# Fitting a helical minibinder to a Toprim domain protein

The target, a Toprim domain-containing protein from Peribacillus: MENECSDKVLIVEGVTDKRKVTQILNEKLEIICTNGTISITRLDELVDELTDKDVYILVDADESGEKLRKKLLREMPNASHLYIDRVYRQVADAPLHHLADVLSAGKIEVKRG

The starting binder, 87 residues long: QKEEKKFQKSLREIYKERKSKIKEFIKSGKSPKDAEKFRKELMDNFEKEFFEKFRREENPRERFERLRRLLERLIKKLLKRAAEANQ

Modelled complex:
């Protein structure tokens, strides 16, 4: 049971995003931080590592976030894409209830309430 | 933006379906010779479905090749893992 839930992987931009998502998760889920510009070598490694995983992308609603999303979309067409409302611009600035709604809509278990 | 989201959803569904078929094949316990026949049939079916649904998309051959390579990696990875688990 526990090991079967490890098939989900979330890619975020930074450690602050990871910490914030971790606060509201209600399942075990690996979170990978890109930590800025991702190299072609690292991206190819991620593709190989994640080809059999249920991959989710959650990046900032700004220019740099969308550039990263486009790279990931090209190389991982199997990934599901999650979007915060553009009014918040950054995942780190989005309210926890909004992040919970975004994750829940993607079928990721979140803490209630 | 809406057109791209719809296209990406369709790609994910095709990929998910093939992942499920590969897992079912592995669960069946068939021989390595059957695995090659299965792989060929899976990839032929994928190509047919891809071009039926997406032949009018921008750069359909390039997009096909990207997803095809990803599916080949997936098949190889899952079959290798299954073979190692049986040893």
């Amino acid at each position: 049971m526990e090991n079967e839930c490890s098939d989900k992987v979330l890619i975020v931009e930074g450690v602050t995003d990871k910490r914030k998502v971790t606060q509201i998760l209600n399942e075990k889920l690996e979170i990978i931080c890109t930590n800025g510009t991702i190299s072609i070598t690292r991206l190819d490694e991620l593709v190989d590592e994640l080809t059999d995983k249920d991959v989710y992308i959650l990046v900032d609603a700004d220019e740099s976030g969308e550039k990263l999303r486009k790279k990931l979309l090209r190389e991982m067409p199997n990934a599901s894409h999650l979007y915060i409302d553009r009014v918040y611009r950054q995942v780190a600035d989005a309210p926890l209830h909004h992040l919970a709604d975004v994750l829940s809509a993607g079928k990721i278990e979140v803490k209630r309430g | 933006q809406k057109e791209e989201k719809k296209f990406q959803k369709s790609l994910r569904e095709i990929y998910k379906e093939r992942k499920s078929k590969i897992k079912e094949f592995i669960k069946s316990g068939k021989s390595p010779k059957d695995a090659e026949k299965f792989r060929k049939e899976l990839m032929d079916n994928f190509e047919k479905e891809f071009f039926e649904k997406f032949r009018r998309e921008e750069n359909p051959r390039e997009r096909f090749e990207r997803l095809r390579r990803l599916l080949e990696r997936l098949i190889k990875k899952l079959l290798k893992r299954a073979a190692e688990a049986n040893q």

The site combines an acidic stretch of the target, from Asp44 to Asp54, with a loop carrying Pro77 and Asn78 and the strand residues nearby. The binder meets it with helices 1 and 3. All structures and binding outcomes here are computational estimates, and none has been measured.

Each mutant is built on and compared with the reference, the best design so far, which is initially the starting binder.

## Helix 1 and the loop around Pro77

Are Arg12→Phe and Lys19→Met, both in helix 1, likely to harm binding? No, they are likely beneficial. Arg12 rests against the target's Asn78 and Ser80, and Phe12 extends that contact to Asp54, Tyr56 and Ala79. Met19 still touches the target's Asp52 but gives up lysine's hydrogen bond there and its salt bridge to Asp54, which the binder's Lys16 now takes up. The ring's broader packing may explain the gain, though neither replacement is tested alone. Both carry forward into the new reference.

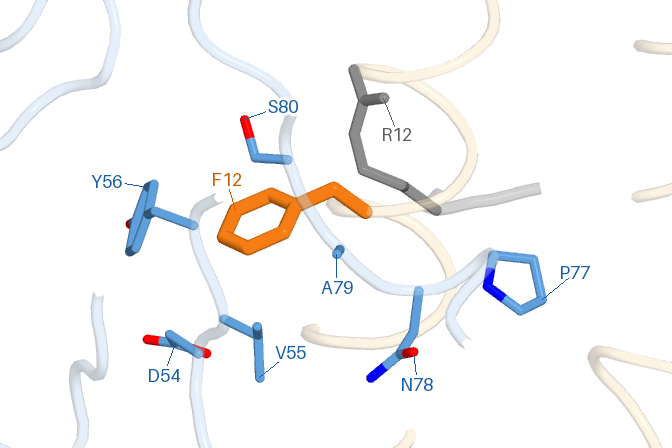
Arg12→Phe beside the target's Asp54, Tyr56 and Asn78 to Ser80, with the old side chain gray, the new one orange and target residues blue. Each close-up shows one of several predicted models, with close polar atoms joined by dashes; the text follows the consensus of the predictions, so the two can differ.

Is predicted binding enhanced by Leu11→Phe in helix 1 with Leu67→Gly in helix 3? No, it is greatly diminished, and the mutant finds no reliable binding position. Leu11 only grazes the target's Pro77, while Leu67 lies against Pro77 and Asn78. Glycine removes that nonpolar side chain and tends to loosen helices, but the bulkier Phe11 may share the blame.

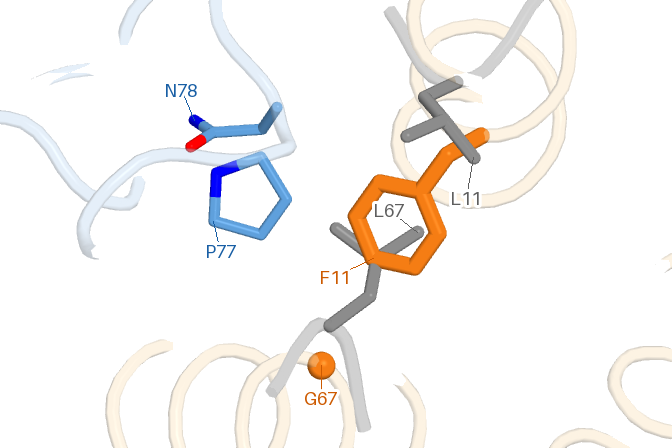
Leu11→Phe and Leu67→Gly near the target's Pro77 and Asn78.

Is predicted binding preserved with Leu11→Phe, Tyr15→Glu and Lys23→Val in helix 1? No, it is sharply reduced, with no dependable model of the complex. Tyr15 normally hydrogen-bonds to the target's Thr51, and Lys23 pairs with its Asp7 and bonds to the backbone of Asp52. Trading these for an acid and a short nonpolar group probably suits this acidic surface poorly.

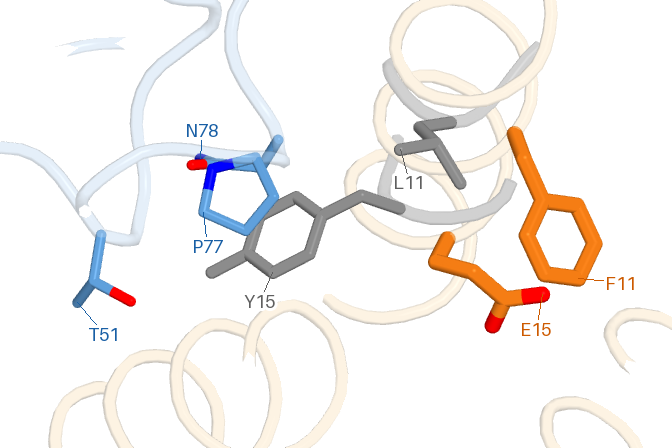
Tyr15→Glu and Leu11→Phe laid onto the reference's pose, with the target's Thr51, Pro77 and Asn78.

## Across both contact helices

Do Lys5→Tyr and Met19→Arg in helix 1, with Arg73→Asn in helix 3, reduce the binder's modelled hold? Yes, the hold is reduced. Position 5 touches the target's Tyr83 either way, and Arg19 adds a salt bridge to Asp54 and a hydrogen bond to the Lys53 backbone. Asn73, however, loses arginine's salt bridges to the target's Asp44 and Asp48. That loss plausibly outweighs the additions.

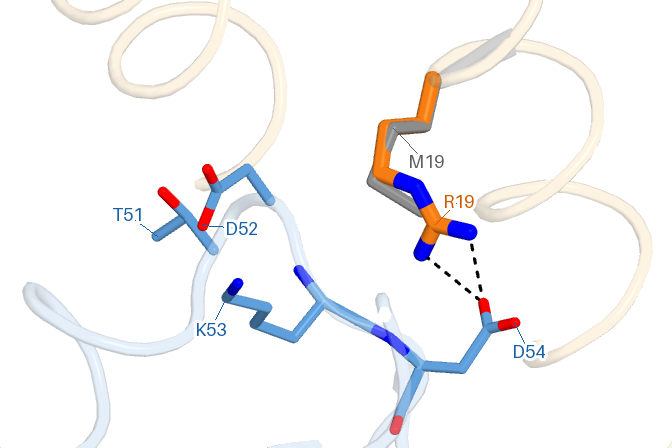
Met19→Arg beside the target's Thr51, Asp52, Lys53 and Asp54.

Are Tyr15→Trp, Glu62→Lys and Leu67→Ala predicted to strengthen or weaken binding? To weaken it greatly, leaving no convincing arrangement of the two proteins. Trp15 lacks tyrosine's hydroxyl, and Ala67 offers the target's Pro77 much less surface. In helix 3, Lys62 puts a positive charge where glutamate paired with the target's Arg74. Any of the three could contribute.

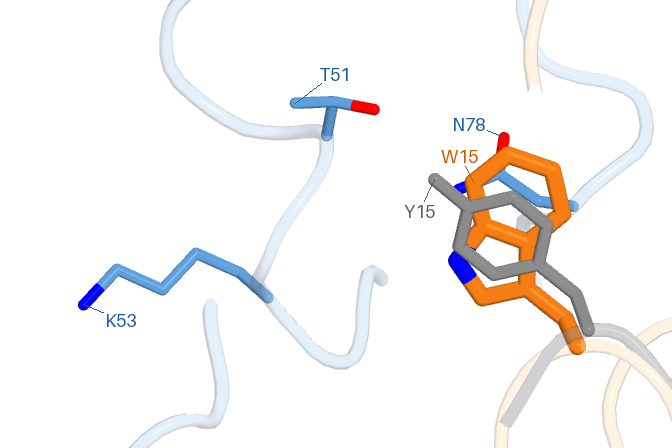
Tyr15→Trp laid onto the reference's pose, with the target's Thr51, Lys53 and Asn78.

Is Gln8→Asn in helix 1 likely to harm binding? Yes, it is likely harmful. Gln8 touches the target's Leu73 and His81 and hydrogen-bonds to Tyr83, whereas Asn8 keeps only Leu73. The amide is the same but the side chain is one carbon shorter, so reach appears to matter.

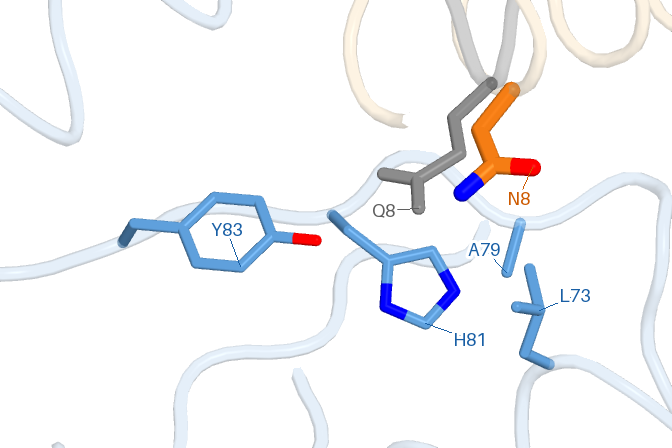
Gln8→Asn among the target's Leu73, Ala79, His81 and Tyr83.

## Along helix 3

Does Leu67→Thr enhance predicted binding? No, it diminishes it severely, and no trustworthy complex emerges. This lone replacement shows that position 67 matters in its own right. Threonine is shorter, more polar and less suited to helices, so it probably cannot cover the target's Pro77 and Asn78 as leucine does.

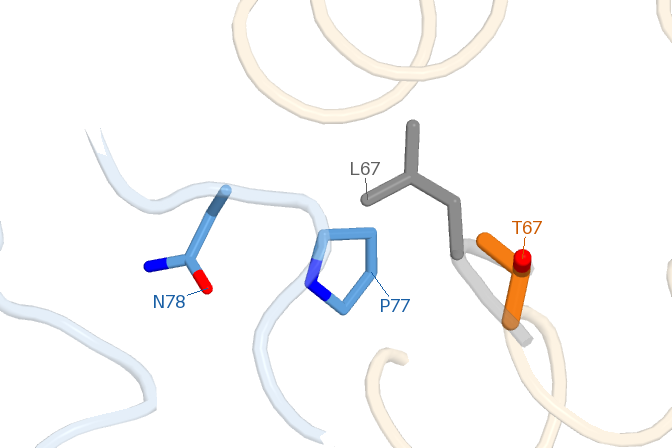
Leu67→Thr next to the target's Pro77 and Asn78.

Is binding expected to survive Arg73→Tyr with Leu74→Phe? No, it falls steeply, and the binder's placement becomes uncertain. Tyrosine has no charge to offer the target's Asp44 and Asp48, and phenylalanine may crowd Thr51 and Asp52, where Leu74 sits. The two effects cannot be separated.

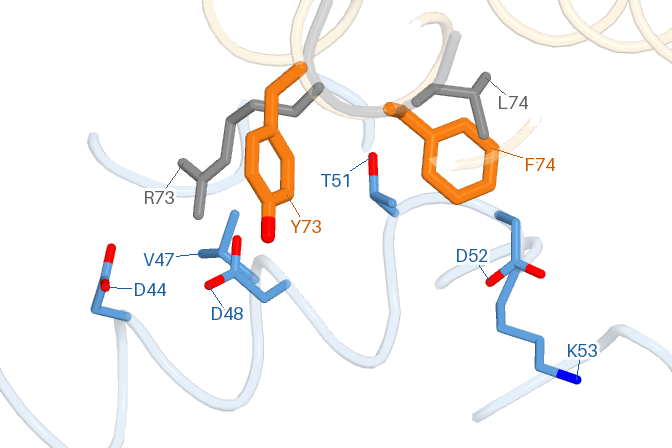
Arg73→Tyr and Leu74→Phe laid onto the reference's pose, with the target's Asp44, Asp48, Thr51 and Asp52.

Does Leu78→Pro loosen the predicted hold? Yes, drastically, with no credible bound position. Leu78 merely brushes the target's Asp52, so lost contact seems an unlikely cause. Proline lacks the backbone NH a helix needs, and probably distorts helix 3 beside Lys77, one of the binder's links to the acidic stretch.

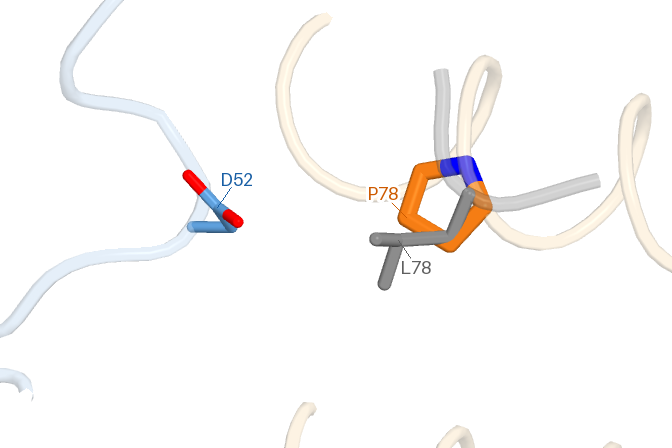
Leu78→Pro laid onto the reference's pose, near the target's Asp52.

## The middle of helix 1 and its neighbors

Is Leu11→Tyr predicted to strengthen or weaken binding? To weaken it greatly. Tyr11 skims the target's Pro77 just as leucine does, while the binder's Phe12 loses touch with the target's Tyr56. The ring may disturb its neighbor, but so small a change in contacts does not account for the size of the drop.

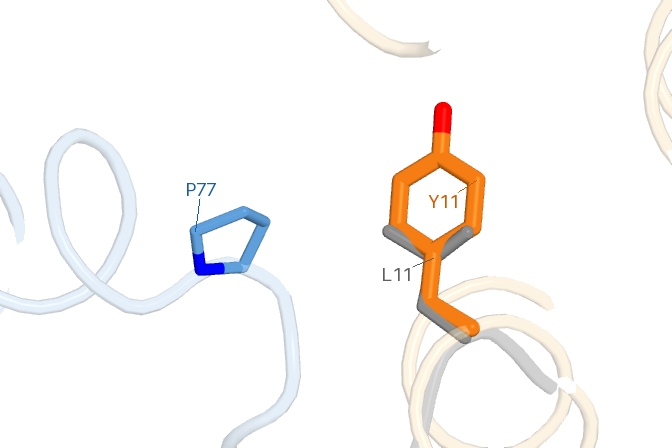
Leu11→Tyr near the target's Pro77.

Is Tyr15→Trp on its own likely to be harmful? Yes, likely harmful. Tyr15 hydrogen-bonds to both the side chain and the backbone of the target's Thr51, while Trp15 leaves Thr51 and leans on Pro77 and Asn78. The binder's Leu11 settles against Pro77, but Phe12 loses the target's Asp54 and Tyr56, and Lys16 loses its packing on Asp54. The larger ring seems to shift how helix 1 sits.

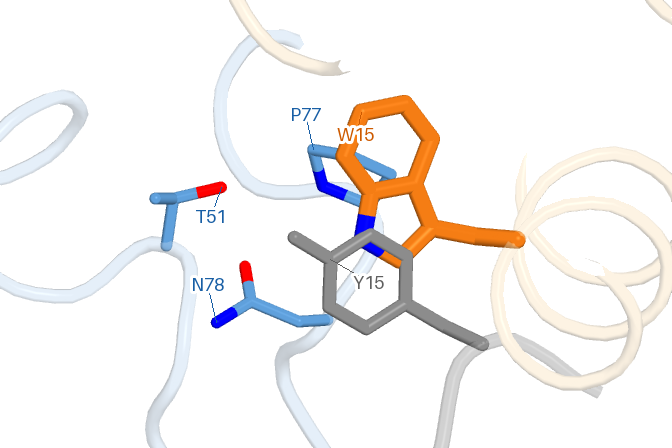
Tyr15→Trp with the target's Thr51, Pro77 and Asn78.

Is modelled binding enhanced by Lys16→Ala and Lys23→Ala, together with Lys77→Tyr in helix 3? No, it is heavily diminished, and the complex cannot be modelled with confidence. The three lysines form salt bridges to the target's Asp54, Asp7 and Asp52 respectively, and Lys77 also bonds to the backbone of Asp48 and Glu49. Removing all three charges presumably costs much of the attraction.

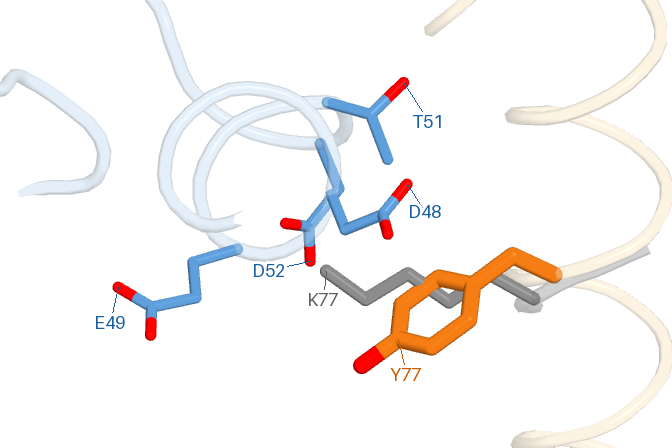
Lys77→Tyr laid onto the reference's pose, with the target's Asp48, Glu49, Thr51 and Asp52.

Is predicted binding preserved with Lys16→Tyr alone? No, it is greatly reduced, with no reliable docking. Lys16 both lies against the target's Asp54 and pairs with its charge. A neutral ring might supply the packing but cannot form the salt bridge.

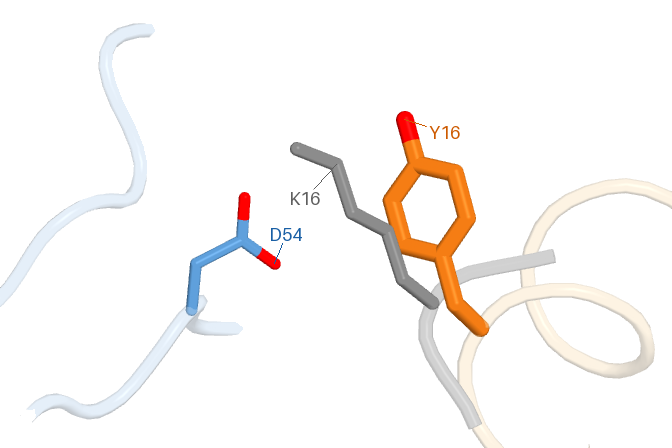
Lys16→Tyr beside the target's Asp54.

Do Gln1→Asn, Tyr15→Gln and Leu67→Glu reduce the expected hold? Yes, by a wide margin, and the binder has no settled position. Gln1, at the tip of the chain, makes no lasting target contact, so the other two are likelier causes. Gln15 can hydrogen-bond but lacks tyrosine's length and rigidity, and Glu67 brings a charge to the target's nonpolar Pro77.

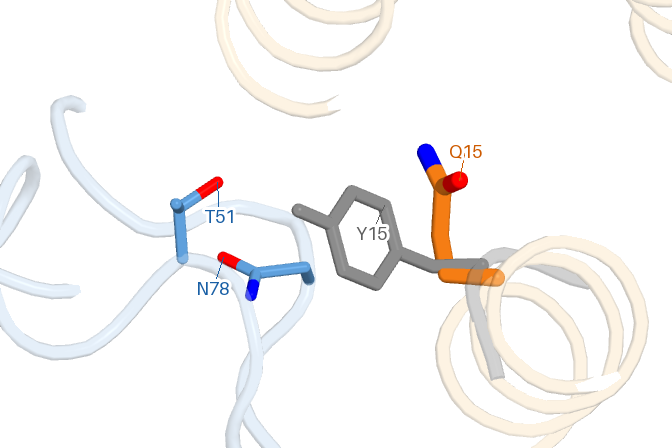
Tyr15→Gln laid onto the reference's pose, with the target's Thr51 and Asn78.

Is Tyr15→Phe predicted to strengthen or weaken binding? To weaken it severely, leaving no dependable complex. Only the hydroxyl is removed, which suggests that its hydrogen bonds to the target's Thr51 are central. The contacts do not settle why tryptophan, which also loses them, fares less badly.

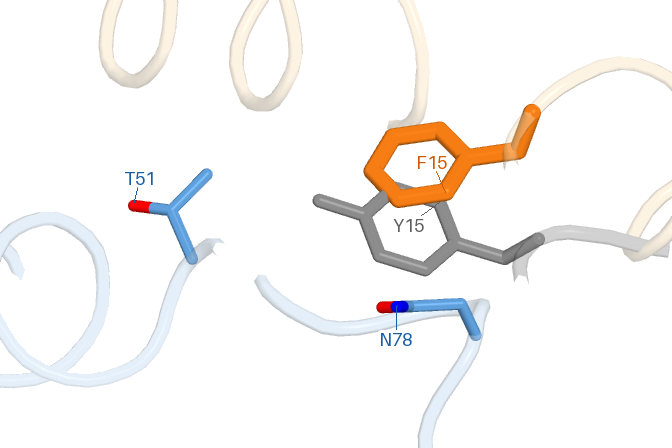
Tyr15→Phe beside the target's Thr51 and Asn78.

## Helix 2 and the strand-facing side of helix 1

Are Lys5→Arg in helix 1, with Leu42→Phe and Glu52→Arg in helix 2, likely to harm binding? No, they are likely beneficial. Arg5 rests on the target's Tyr83 as lysine does, and neither helix 2 position makes steady target contact before or after. Elsewhere, the binder's Leu11 gains packing on the target's Pro77, and its Arg66 bonds to the backbone of the target's Arg74. The benefit may be indirect and cannot be assigned to one replacement. All three join the reference.

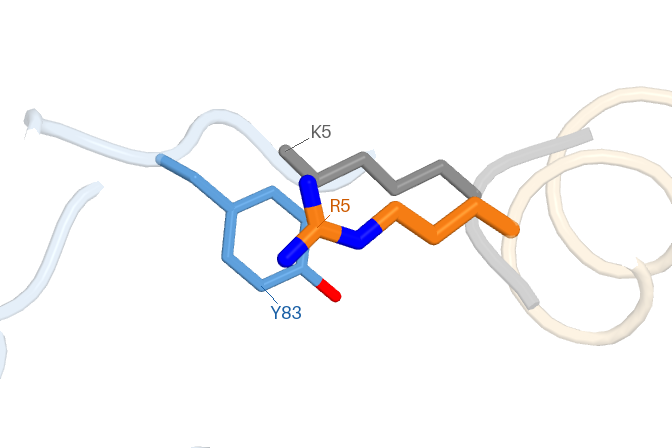
Lys5→Arg against the target's Tyr83.

Is predicted binding enhanced by Lys9→Gln? Yes, it is enhanced. Lys9 has no steady partner on the target, whereas Gln9 hydrogen-bonds to the target's Ser80, a natural match between neutral polar groups. The new bond probably explains the gain, even though the binder's Arg66 loses its salt bridge to the target's Glu75. This mutant becomes the reference.

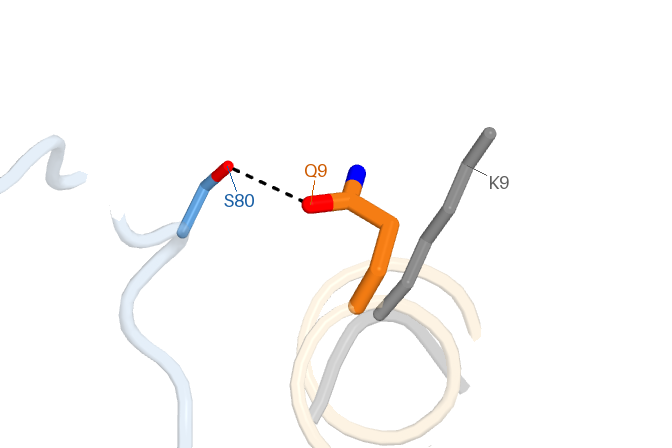
Lys9→Gln beside the target's Ser80.

Is predicted binding preserved with Lys16→Gln? No, it drops sharply, and no convincing bound position remains. Glutamine is polar and flexible, yet like alanine and tyrosine it cannot form a salt bridge with the target's Asp54. The positive charge is therefore probably what this position needs.

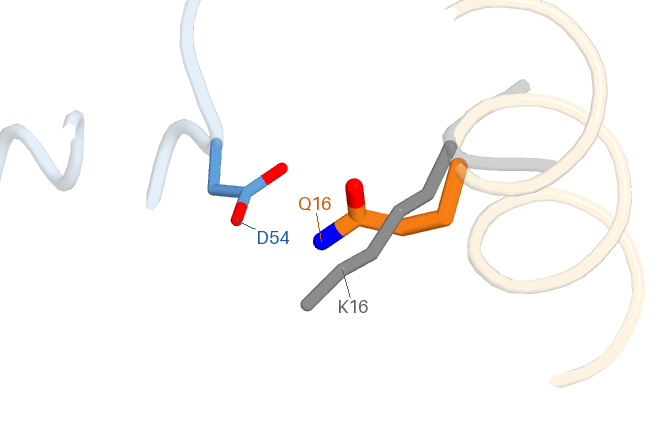
Lys16→Gln laid onto the reference's pose, near the target's Asp54.

## What this target wants

The best design carries Lys5→Arg, Lys9→Gln, Arg12→Phe, Lys19→Met, Leu42→Phe and Glu52→Arg. It is predicted to bind far better than the starting binder, through a confidently modelled interface.

Its sequence: QKEERKFQQSLFEIYKERMSKIKEFIKSGKSPKDAEKFRKEFMDNFEKEFFRKFRREENPRERFERLRRLLERLIKKLLKRAAEANQ

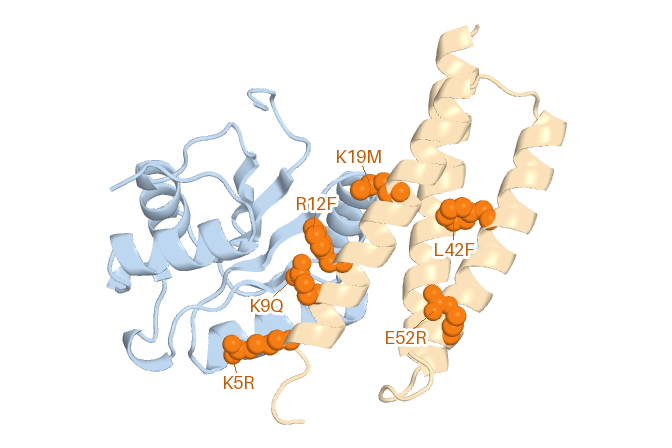
The whole final complex, with the target pale blue, the binder pale orange and side chains that differ from the start as orange spheres.

The predictions favor positive charges facing the target's acids. The clearest case is the binder's Lys16 opposite the target's Asp54. The binder's Arg73 pairs with Asp44 and Asp48, and its Lys77 and Arg81 with Asp52, though none of these three is tested alone.

They also favor polar groups with the right reach: on the binder, Tyr15 with its hydroxyl on the target's Thr51, Gln9 at the target's Ser80, and glutamine over asparagine at position 8. Nonpolar packing completes the interface, with the binder's Leu67 and Leu70 on the target's Pro77 and Asn78, and Leu74 on Thr51 and Asp52. The binder's Phe12, introduced together with Met19, spreads across the target's Tyr56 and Asn78 to Ser80.

On the binder, the predictions argue against neutral residues at position 16, losing tyrosine at 15, small or polar side chains at 67, aromatic rings at 11, and proline within helix 3.